Target, the ribonuclease UK114-like protein of Malacalcyonacea: MLVSKFTDSKHGEWYGYLNEKGELTHRFKGGPFKGCFHVPPAGPYSQAIVADRTIYVAGQIGLDPKDSKFVGEDIQSQTRQCLNNIKSILEAGESSLEKVVKVTVYLADINDYNEMNKVYSEFFHVAKPARVALEVANLPKSARVEIDAIGMVGDVIMDNAQANL

Starting antibody Fv: VH: EVQLVESGGGVVQPGRSLRLSCAASGFDFEYADLHWVRQAPGRGLEWVAVIIGPKGIKHYVDSVKGRFTISRDNSKNTLYLQMNSLRAEDTAVYFCASTKDEFSNYLAYWGQGTLVTVSS VL: DIQMTQSPSSLSASVGDRVTITCRASQSISKSLNWYQQKPGKAPNLLIFAAKNLHSGVPSRFSGSGSGTEFTLTISSLQPEDFAAYYCLQDSGGDGTFGQGTRLEIK

Predicted complex (target, then binder):
Amino acid sequence: MLVSKFTDSKHGEWYGYLNEKGELTHRFKGGPFKGCFHVPPAGPYSQAIVADRTIYVAGQIGLDPKDSKFVGEDIQSQTRQCLNNIKSILEAGESSLEKVVKVTVYLADINDYNEMNKVYSEFFHVAKPARVALEVANLPKSARVEIDAIGMVGDVIMDNAQANL
Amino acid sequence: EVQLVESGGGVVQPGRSLRLSCAASGFDFEYADLHWVRQAPGRGLEWVAVIIGPKGIKHYVDSVKGRFTISRDNSKNTLYLQMNSLRAEDTAVYFCASTKDEFSNYLAYWGQGTLVTVSS
Amino acid sequence: DIQMTQSPSSLSASVGDRVTITCRASQSISKSLNWYQQKPGKAPNLLIFAAKNLHSGVPSRFSGSGSGTEFTLTISSLQPEDFAAYYCLQDSGGDGTFGQGTRLEIK
């Protein structure tokens, strides 16, 4: 399978996979891999990376990005800010919460799970990505929760099985 | 072999200015949170200011807002405190302190301090 | 602003004694509390971070506990070199607040 570059007057440059017979088998918009940032990162990593049609969002803690302070000490406010930070990063990378496919939730205390989950459900009540949640020994800046996400960029077809019921 | 070395302290009259420097080595200066902490003679520790990570977000204790400016130069691994409109109550030993890295928020590294005396 | 109330302000004890120092925060700071030791004429040294974690090189006779608003530093068997001032520091917001300190004097 070969990746080939194409140009047409309607879409500009785009890429596709060719089989061994030279037939187009896949088509995707965009170009080579690029990073997605407008603000310097807090550490030696990117806030997100876009590769092909996939966006990888670095773990977020409940800090207000403007002043680097926790929005509150409670799990609910920290979870809400984590998810708002993720939402903002996804939107800057031309993605959205509805396009998230995987989430990892890191908790400082597993007893916070139910209260974290209540806030999480406000953000992911329609799109329900694959998820893991686990307790860890320590989180950055002594946060109570950290959340990362993997999502899609561009058009996504959602097959909602419940729509057939 | 982490080192923080303060300099620029001295005796000054009220209303004057001083600039403190803190030369740093042995840790990842750019990604640490960098602090000034002071201790008046015979008194406890008082946090003064922070410059947070590479974004350089700054916070100050209320008593110095508008008079003190924290800054850093990553090319020289040096933290600064510009102290303007000095008052007698600013008399203290000034410590430079730092977090280990971008992960921690506790002050792991400390200098030995430089004395600032504000008197007429 | 978060206020830190540290007690006692001074304490006299003998070598071998168990010593406890307490900090109270004016609002919950979860586990964002650190303990420092300061010997006369020296810079502070970190003992405990995040309420209970022993910093590298700190003797095991030091321990921390607490969460929320109440925190303690315990020295299980006081040694002559432990004669110093002790401070708590909250760091939950990027800025910090010290307790007023405890002077530990040998009897």
């Amino acid at each position: 399978m070969l990746v080939s570059k194409f140009t047409d007057s309607k879409h500009g440059e785009w890429y596709g996979y060719l089989n061994e017979k030279g037939e187009l088998t896949h088509r995707f918009k965009g170009g080579p891999f690029k990073g997605c940032f407008h603000v310097p990162p807090a550490g030696p990593y990117s806030q997100a990376i876009v590769a092909d049609r996939t966006i990888y969002v670095a773990g977020q803690i409940g800090l207000d990005p403007k002043d680097s302070k926790f929005v509150g000490e409670d799990i609910q406010s920290q979870t809400r800010q984590c998810l708002n930070n993720i939402k903002s990063i996804l939107e800057a990378g031309e993605s959205s919460l509805e396009k998230v496919v995987k989430v990892t939730v890191y908790l400082a205390d597993i007893n916070d799970y139910n209260e974290m989950n209540k806030v999480y459900s406000e953000f992911f009540h329609v799109a329900k990505p694959a998820r893991v949640a686990l307790e860890v020994a320590n989180l950055p800046k002594s946060a109570r929760v950290e959340i990362d996400a993997i999502g899609m960029v561009g058009d996504v077809i959602m097959d909602n099985a419940q729509a057939n019921l | 072999e982490v080192q923080l070395v303060e300099s620029g302290g001295g005796v000054v009259q009220p209303g004057r200015s001083l600039r403190l420097s803190c030369a740093a080595s042995g840790f990842d200066f750019e990604y640490a949170d960098l602090h000034w902490v002071r201790q008046a003679p015979g008194r406890g520790l008082e946090w003064v200011a922070v410059i947070i990570g590479p974004k350089g977000i700054k916070h100050y204790v209320d008593s110095v807002k508008g008079r003190f400016t924290i800054s850093r130069d990553n090319s020289k691994n040096t933290l600064y405190l510009q102290m303007n409109s000095l008052r007698a109550e600013d008399t203290a030993v000034y410590f430079c302190a730092s977090t280990k890295d971008e992960f921690s928020n506790y002050l792991a590294y400390w200098g030995q301090g430089t004395l600032v005396t504000v008197s007429s | 602003d978060i206020q830190m109330t540290q007690s006692p302000s001074s304490l006299s004890a003998s070598v071998g004694d168990r010593v406890t120092i307490t900090c109270r925060a004016s609002q919950s700071i979860s586990k964002s509390l650190n303990w420092y030791q300061q010997k006369p004429g020296k810079a502070p040294n970190l003992l405990i971070f995040a309420a209970k974690n022993l910093h590298s090189g700190v003797p095991s006779r030091f321990s921390g506990s607490g969460s929320g608003t109440e925190f303690t530093l315990t020295i299980s068997s006081l040694q002559p070199e432990d004669f110093a001032a002790y401070y708590c520091l909250q760091d939950s917001g990027g800025d910090g607040t010290f307790g007023q300190g405890t002077r530990l004097e040998i009897k």

The site lay on target loops around A42–P44, P65–E73 and N138–K141. Antibody residues are marked HC (heavy chain) or LC (light chain) and numbered sequentially along each chain, and unmarked residues belong to the target. All structures and binding outcomes here were predicted by computation, and none was measured in an assay.

The first design carried HC E102A in CDR-H3, where the glutamate had rested against A42, G43 and P44 and hydrogen-bonded through its backbone to K141. It scored far below the starting antibody and was dropped. No reliable complex was modelled, perhaps because a methyl group was too small to cover that target loop.

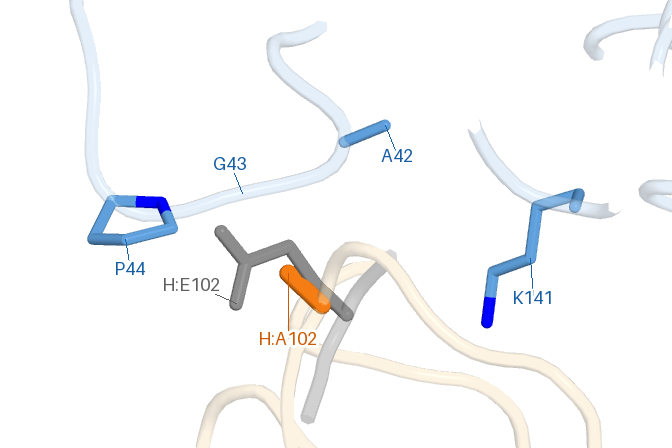
HC E102A is shown near A42, G43, P44 and K141, with the old side chain gray, the new one orange and target residues blue. Dashes in these pictures mark polar contacts in a single prediction; a bond that most other predictions lack is treated as absent in the text.

HC D33E lengthened the CDR-H1 aspartate that formed a salt bridge with K141. This design ranked level with the starting antibody and was not kept. Glutamate made the same bridge, suggesting that either acid could reach the lysine.

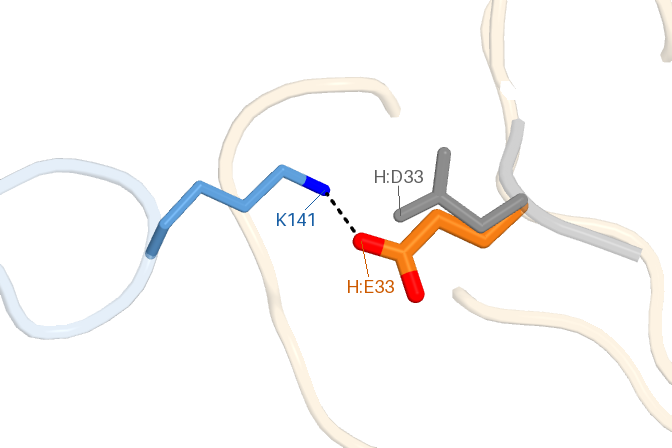
HC D33E is shown beside target K141.

The next design paired HC P54I, at a CDR-H2 proline lying against A42, with LC G93A, at a CDR-L3 glycine that grazed S68 and K69. It was a better predicted binder, and both substitutions were carried forward. The isoleucine still met A42, while the alanine reached F70. The new nonpolar contact may have helped, although neither substitution was tried alone.

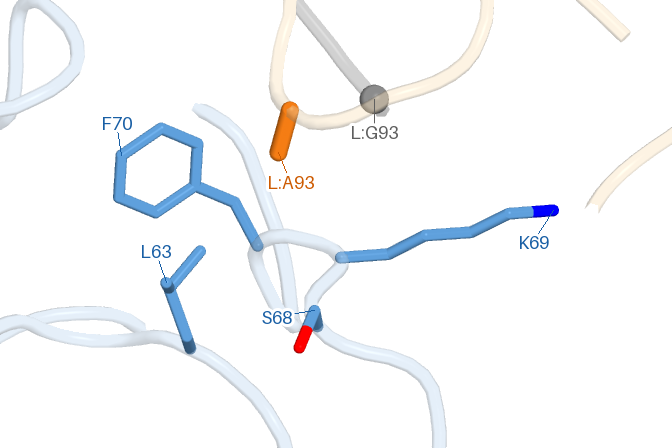
LC G93A is shown with target L63, S68, K69 and F70.

HC K55G removed a CDR-H2 side chain that now lay against P40 and A42. It came with HC E102A, at the glutamate touching G43 and bonded through its backbone to K141. The pair gave a large predicted loss against the best design so far, and the antibody could not be placed with confidence. HC E102A had already done this alone, so the glycine's effect remained unknown.

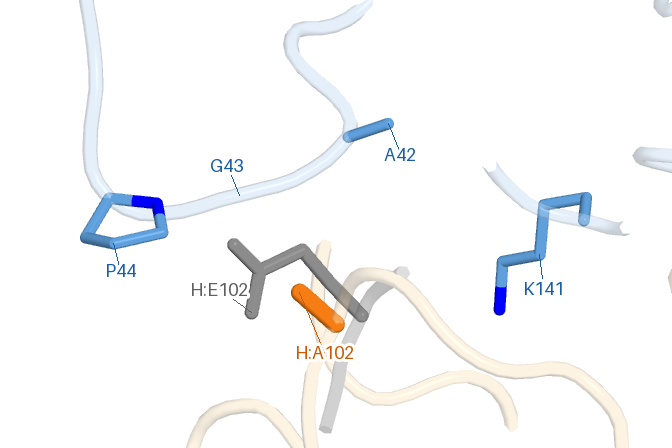
HC E102A is shown with target A42, G43, P44 and K141.

LC S28H in CDR-L1 and LC A50H in CDR-L2 replaced small residues that brushed E73 and S142, respectively. The ranking hardly moved, and neither was retained. LC H50 hydrogen-bonded to S142, while LC H28 only skimmed E73 and R144. The new bond may have done little more than replace one to water.

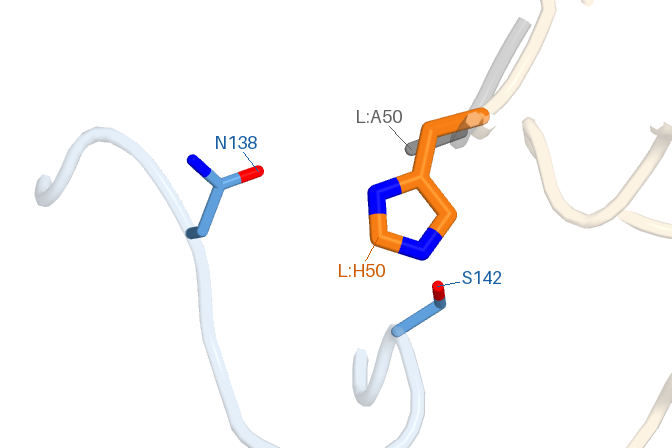
LC A50H is shown near target N138 and S142.

HC S104W enlarged a CDR-H3 serine whose only contact was a hydrogen bond from its backbone to K141. The substitution was predicted to stabilize the complex and joined the best design so far. Tryptophan preserved that bond and settled against N138. Its broad ring probably covered surface that serine could not reach.

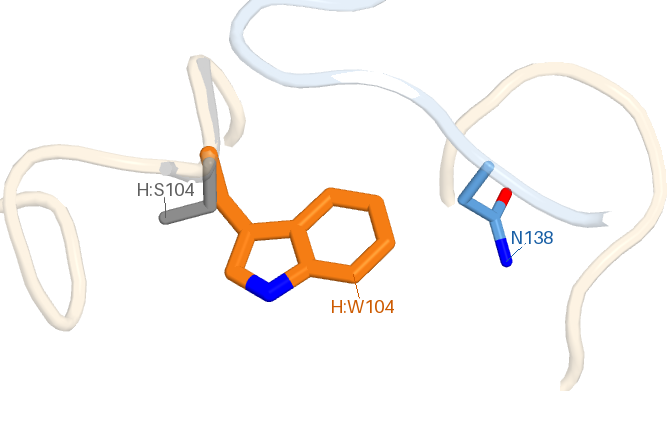
HC S104W is shown beside target N138.

HC E102D shortened the glutamate that contacted A42, G43 and, through its backbone, K141. Alongside it, LC S30T altered a CDR-L1 serine at the fringe of E73 and R144. The design scored about even with the best so far and was set aside. Aspartate retained only the G43 contact, but threonine met R144 and HC K55 picked up A42, so the changes may have offset each other.

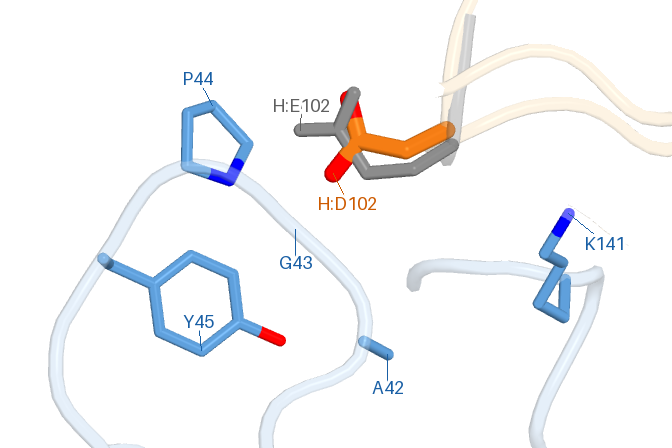
HC E102D is shown with target A42, G43, P44, Y45 and K141.

Another design combined HC Y31R, HC F103S and LC G94F. The CDR-H1 tyrosine had covered G43 and P44, the CDR-H3 phenylalanine had lain along N138, L139 and P140 with a main-chain bond to K141, and the CDR-L3 glycine had no lasting contact. This was a much poorer predicted binder, with no dependable binding geometry. Removing both aromatic rings was a plausible cause, though added bulk at LC 94 could also have interfered.

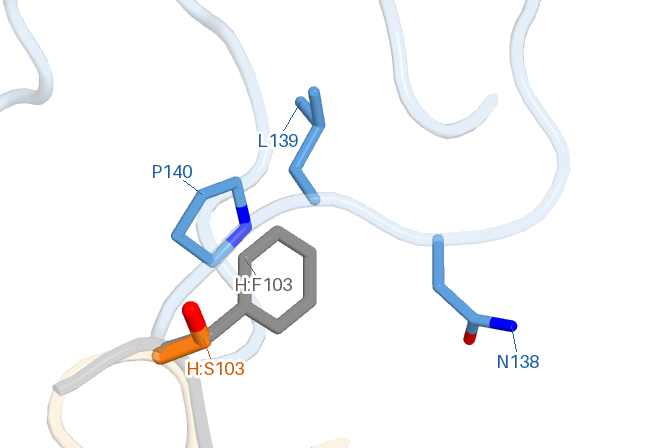
HC F103S is shown with target N138, L139 and P140.

HC K55E reversed the charge of the lysine touching P40, and HC D101P replaced a CDR-H3 aspartate in faint contact with K141. Together they ranked far lower than the best design so far. The bound arrangement was too uncertain to read contacts from. Proline may have distorted CDR-H3, or glutamate may have suited the surface near P40 poorly.

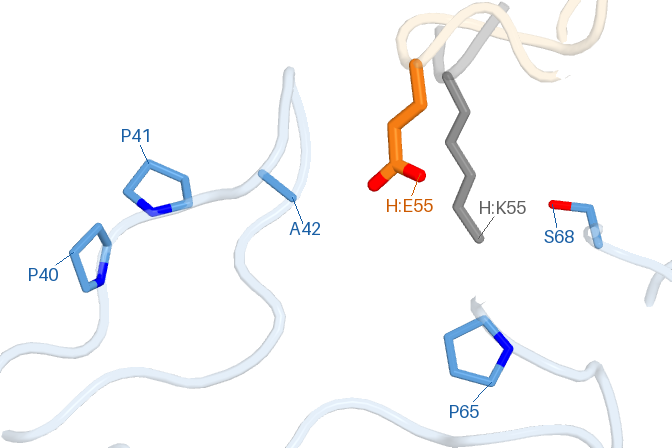
HC K55E is shown among target P40, P41, A42, P65 and S68.

HC E102P, LC S30A and LC D95L were then tried together. The glutamate had contacted A42, G43 and K141, the serine had grazed E73 and R144, and the CDR-L3 aspartate had formed a salt bridge with K69. The result was a predicted loss. Proline held A42 and the backbone bond to K141, but neither new LC residue engaged the target. HC I54 also left A42, and HC W104 lost its bond to K141, so the cost may have been spread across several loops.

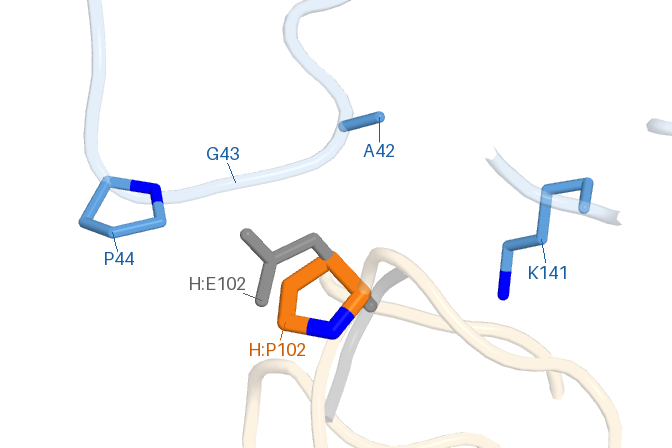
HC E102P is shown near target A42, G43, P44 and K141.

HC K55D, at the lysine resting on P40, was combined with LC S28T, at the serine brushing E73. The design scored below the best so far. Aspartate hydrogen-bonded to S68 instead of touching P40, and threonine leaned on E73, but HC W104 and HC N105 both lost hydrogen bonds to K141. Those losses probably outweighed the new contacts.

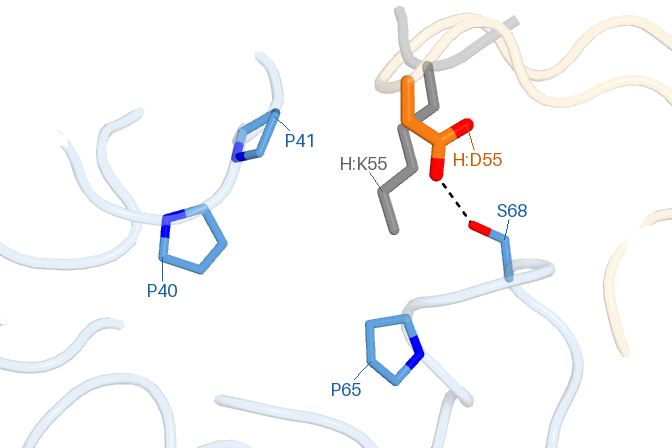
HC K55D is shown with target P40, P41, P65 and S68.

LC S28I alone put a branched, nonpolar side chain in place of that same serine near E73. Predicted binding was essentially unchanged, and the serine stayed. Although LC A93 gained a contact with K69, the isoleucine only skimmed E73, suggesting a position too peripheral to matter much.

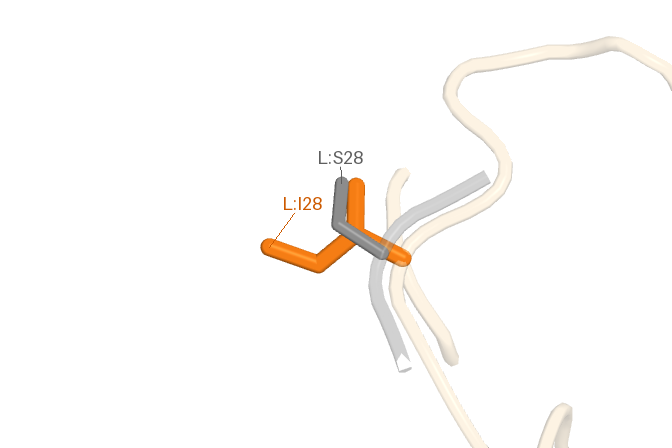
LC S28I is shown with no target residue close enough to be drawn.

HC Y31S removed the ring that covered G43 and P44. It was predicted to destabilize the complex. Serine made no persistent contact, and HC I54 came away from A42. Glycine and proline offer exposed backbone and a nonpolar ring, a surface that a flat aromatic side chain likely covered better than a short polar one.

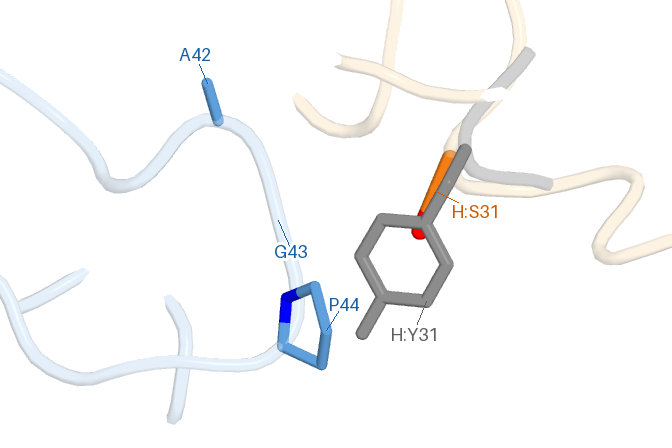
HC Y31S is shown beside target A42, G43 and P44.

LC I29F changed a CDR-L1 isoleucine in marginal contact with E73, while LC D91Q and LC G94S changed CDR-L3 residues with no regular target partner. This design ranked higher and became the best so far, with all three carried forward. Phenylalanine pressed against E73, serine grazed K141, and glutamine stayed clear of the target. Framework residue LC I2 also met E73 and LC K31 hydrogen-bonded to the A137 backbone, while LC D95 lost its bridge to K69. The light chain may have settled into a closer fit, but no single substitution could be credited.

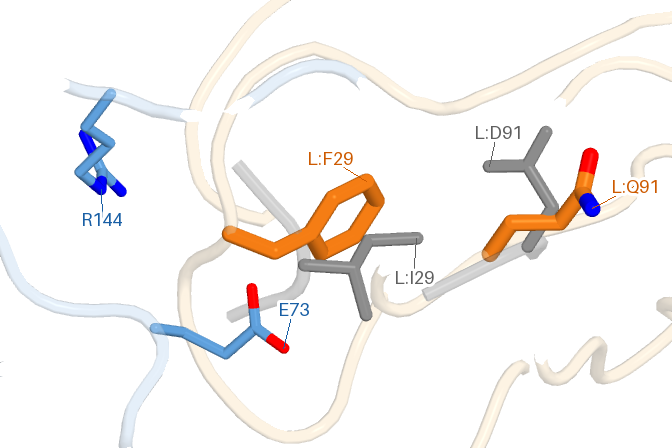
LC I29F and LC D91Q are shown with target E73 and R144.

HC D33N neutralized the aspartate paired with K141, and LC S32G trimmed a CDR-L1 serine at the edge of S142. The combination was a poorer predicted binder. Asparagine made only slight contact with K141, and glycine still brushed S142. HC I54 lost A42 and HC W104 lost its bond to K141, although HC H59 gained packing against D67 and LC D95 regained K69. Since glutamate had been tolerated at HC 33, the missing charge was the likeliest cause.

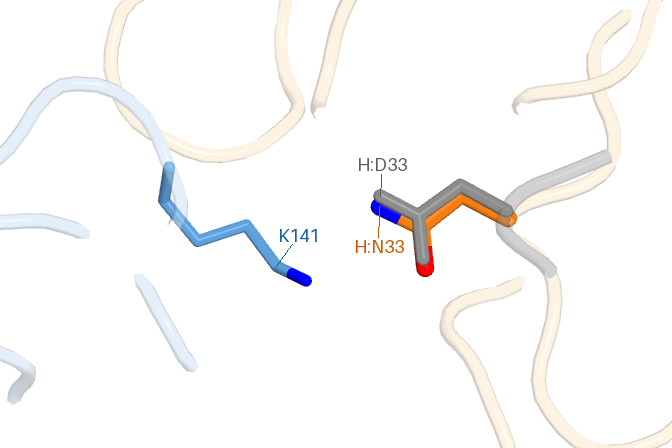
HC D33N is shown next to target K141.

HC I57N put a polar side chain in place of a CDR-H2 isoleucine lying against D67. It scored on a par with the best design so far and was not adopted. Asparagine touched D67 and S68 and hydrogen-bonded to S68 and the K66 backbone. The cost of stripping water from these groups may have cancelled the benefit.

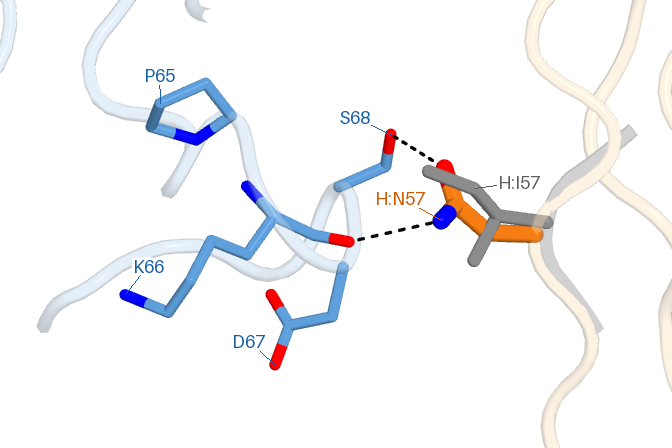
HC I57N is shown with target P65, K66, D67 and S68.

The best design overall carried HC P54I, HC S104W, LC I29F, LC D91Q, LC G93A and LC G94S, and was a far better predicted binder than the starting antibody.

Its sequence: VH: EVQLVESGGGVVQPGRSLRLSCAASGFDFEYADLHWVRQAPGRGLEWVAVIIGIKGIKHYVDSVKGRFTISRDNSKNTLYLQMNSLRAEDTAVYFCASTKDEFWNYLAYWGQGTLVTVSS VL: DIQMTQSPSSLSASVGDRVTITCRASQSFSKSLNWYQQKPGKAPNLLIFAAKNLHSGVPSRFSGSGSGTEFTLTISSLQPEDFAAYYCLQQSASDGTFGQGTRLEIK

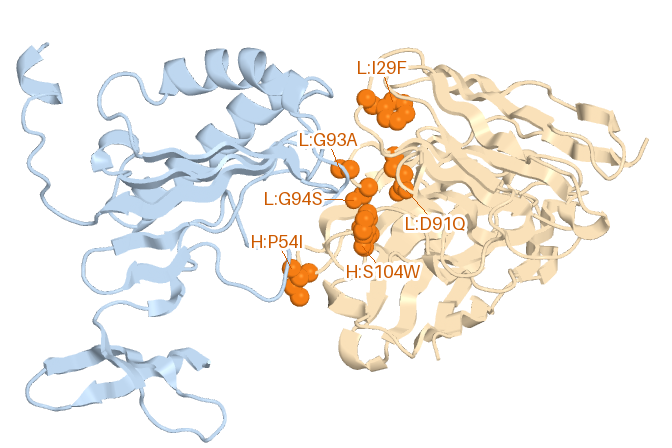
The whole final complex is shown with the target pale blue, the antibody pale orange and side chains that differ from the start as orange spheres.

The predictions favored an interface centred on target K141, with an acid at HC 33 and hydrogen bonds from HC 102–105. Aromatic rings flanked this centre: HC Y31 over G43 and P44, HC F103 along N138–P140, and HC W104 against N138. Contact from HC I54 to A42, LC A93 to F70 and LC F29 to E73 accompanied predicted gains, though only in combined substitutions. Extra hydrogen bonds from LC 50 or HC 57 brought no evident advantage.

The predictions disfavored serine at HC 31 and especially alanine at HC 102, where glutamate or aspartate fared best. Less certainly, because other substitutions came with them, they argued against neutralizing HC 33, removing the ring at HC 103, placing an acid at HC 55, or putting proline at HC 101 or HC 102.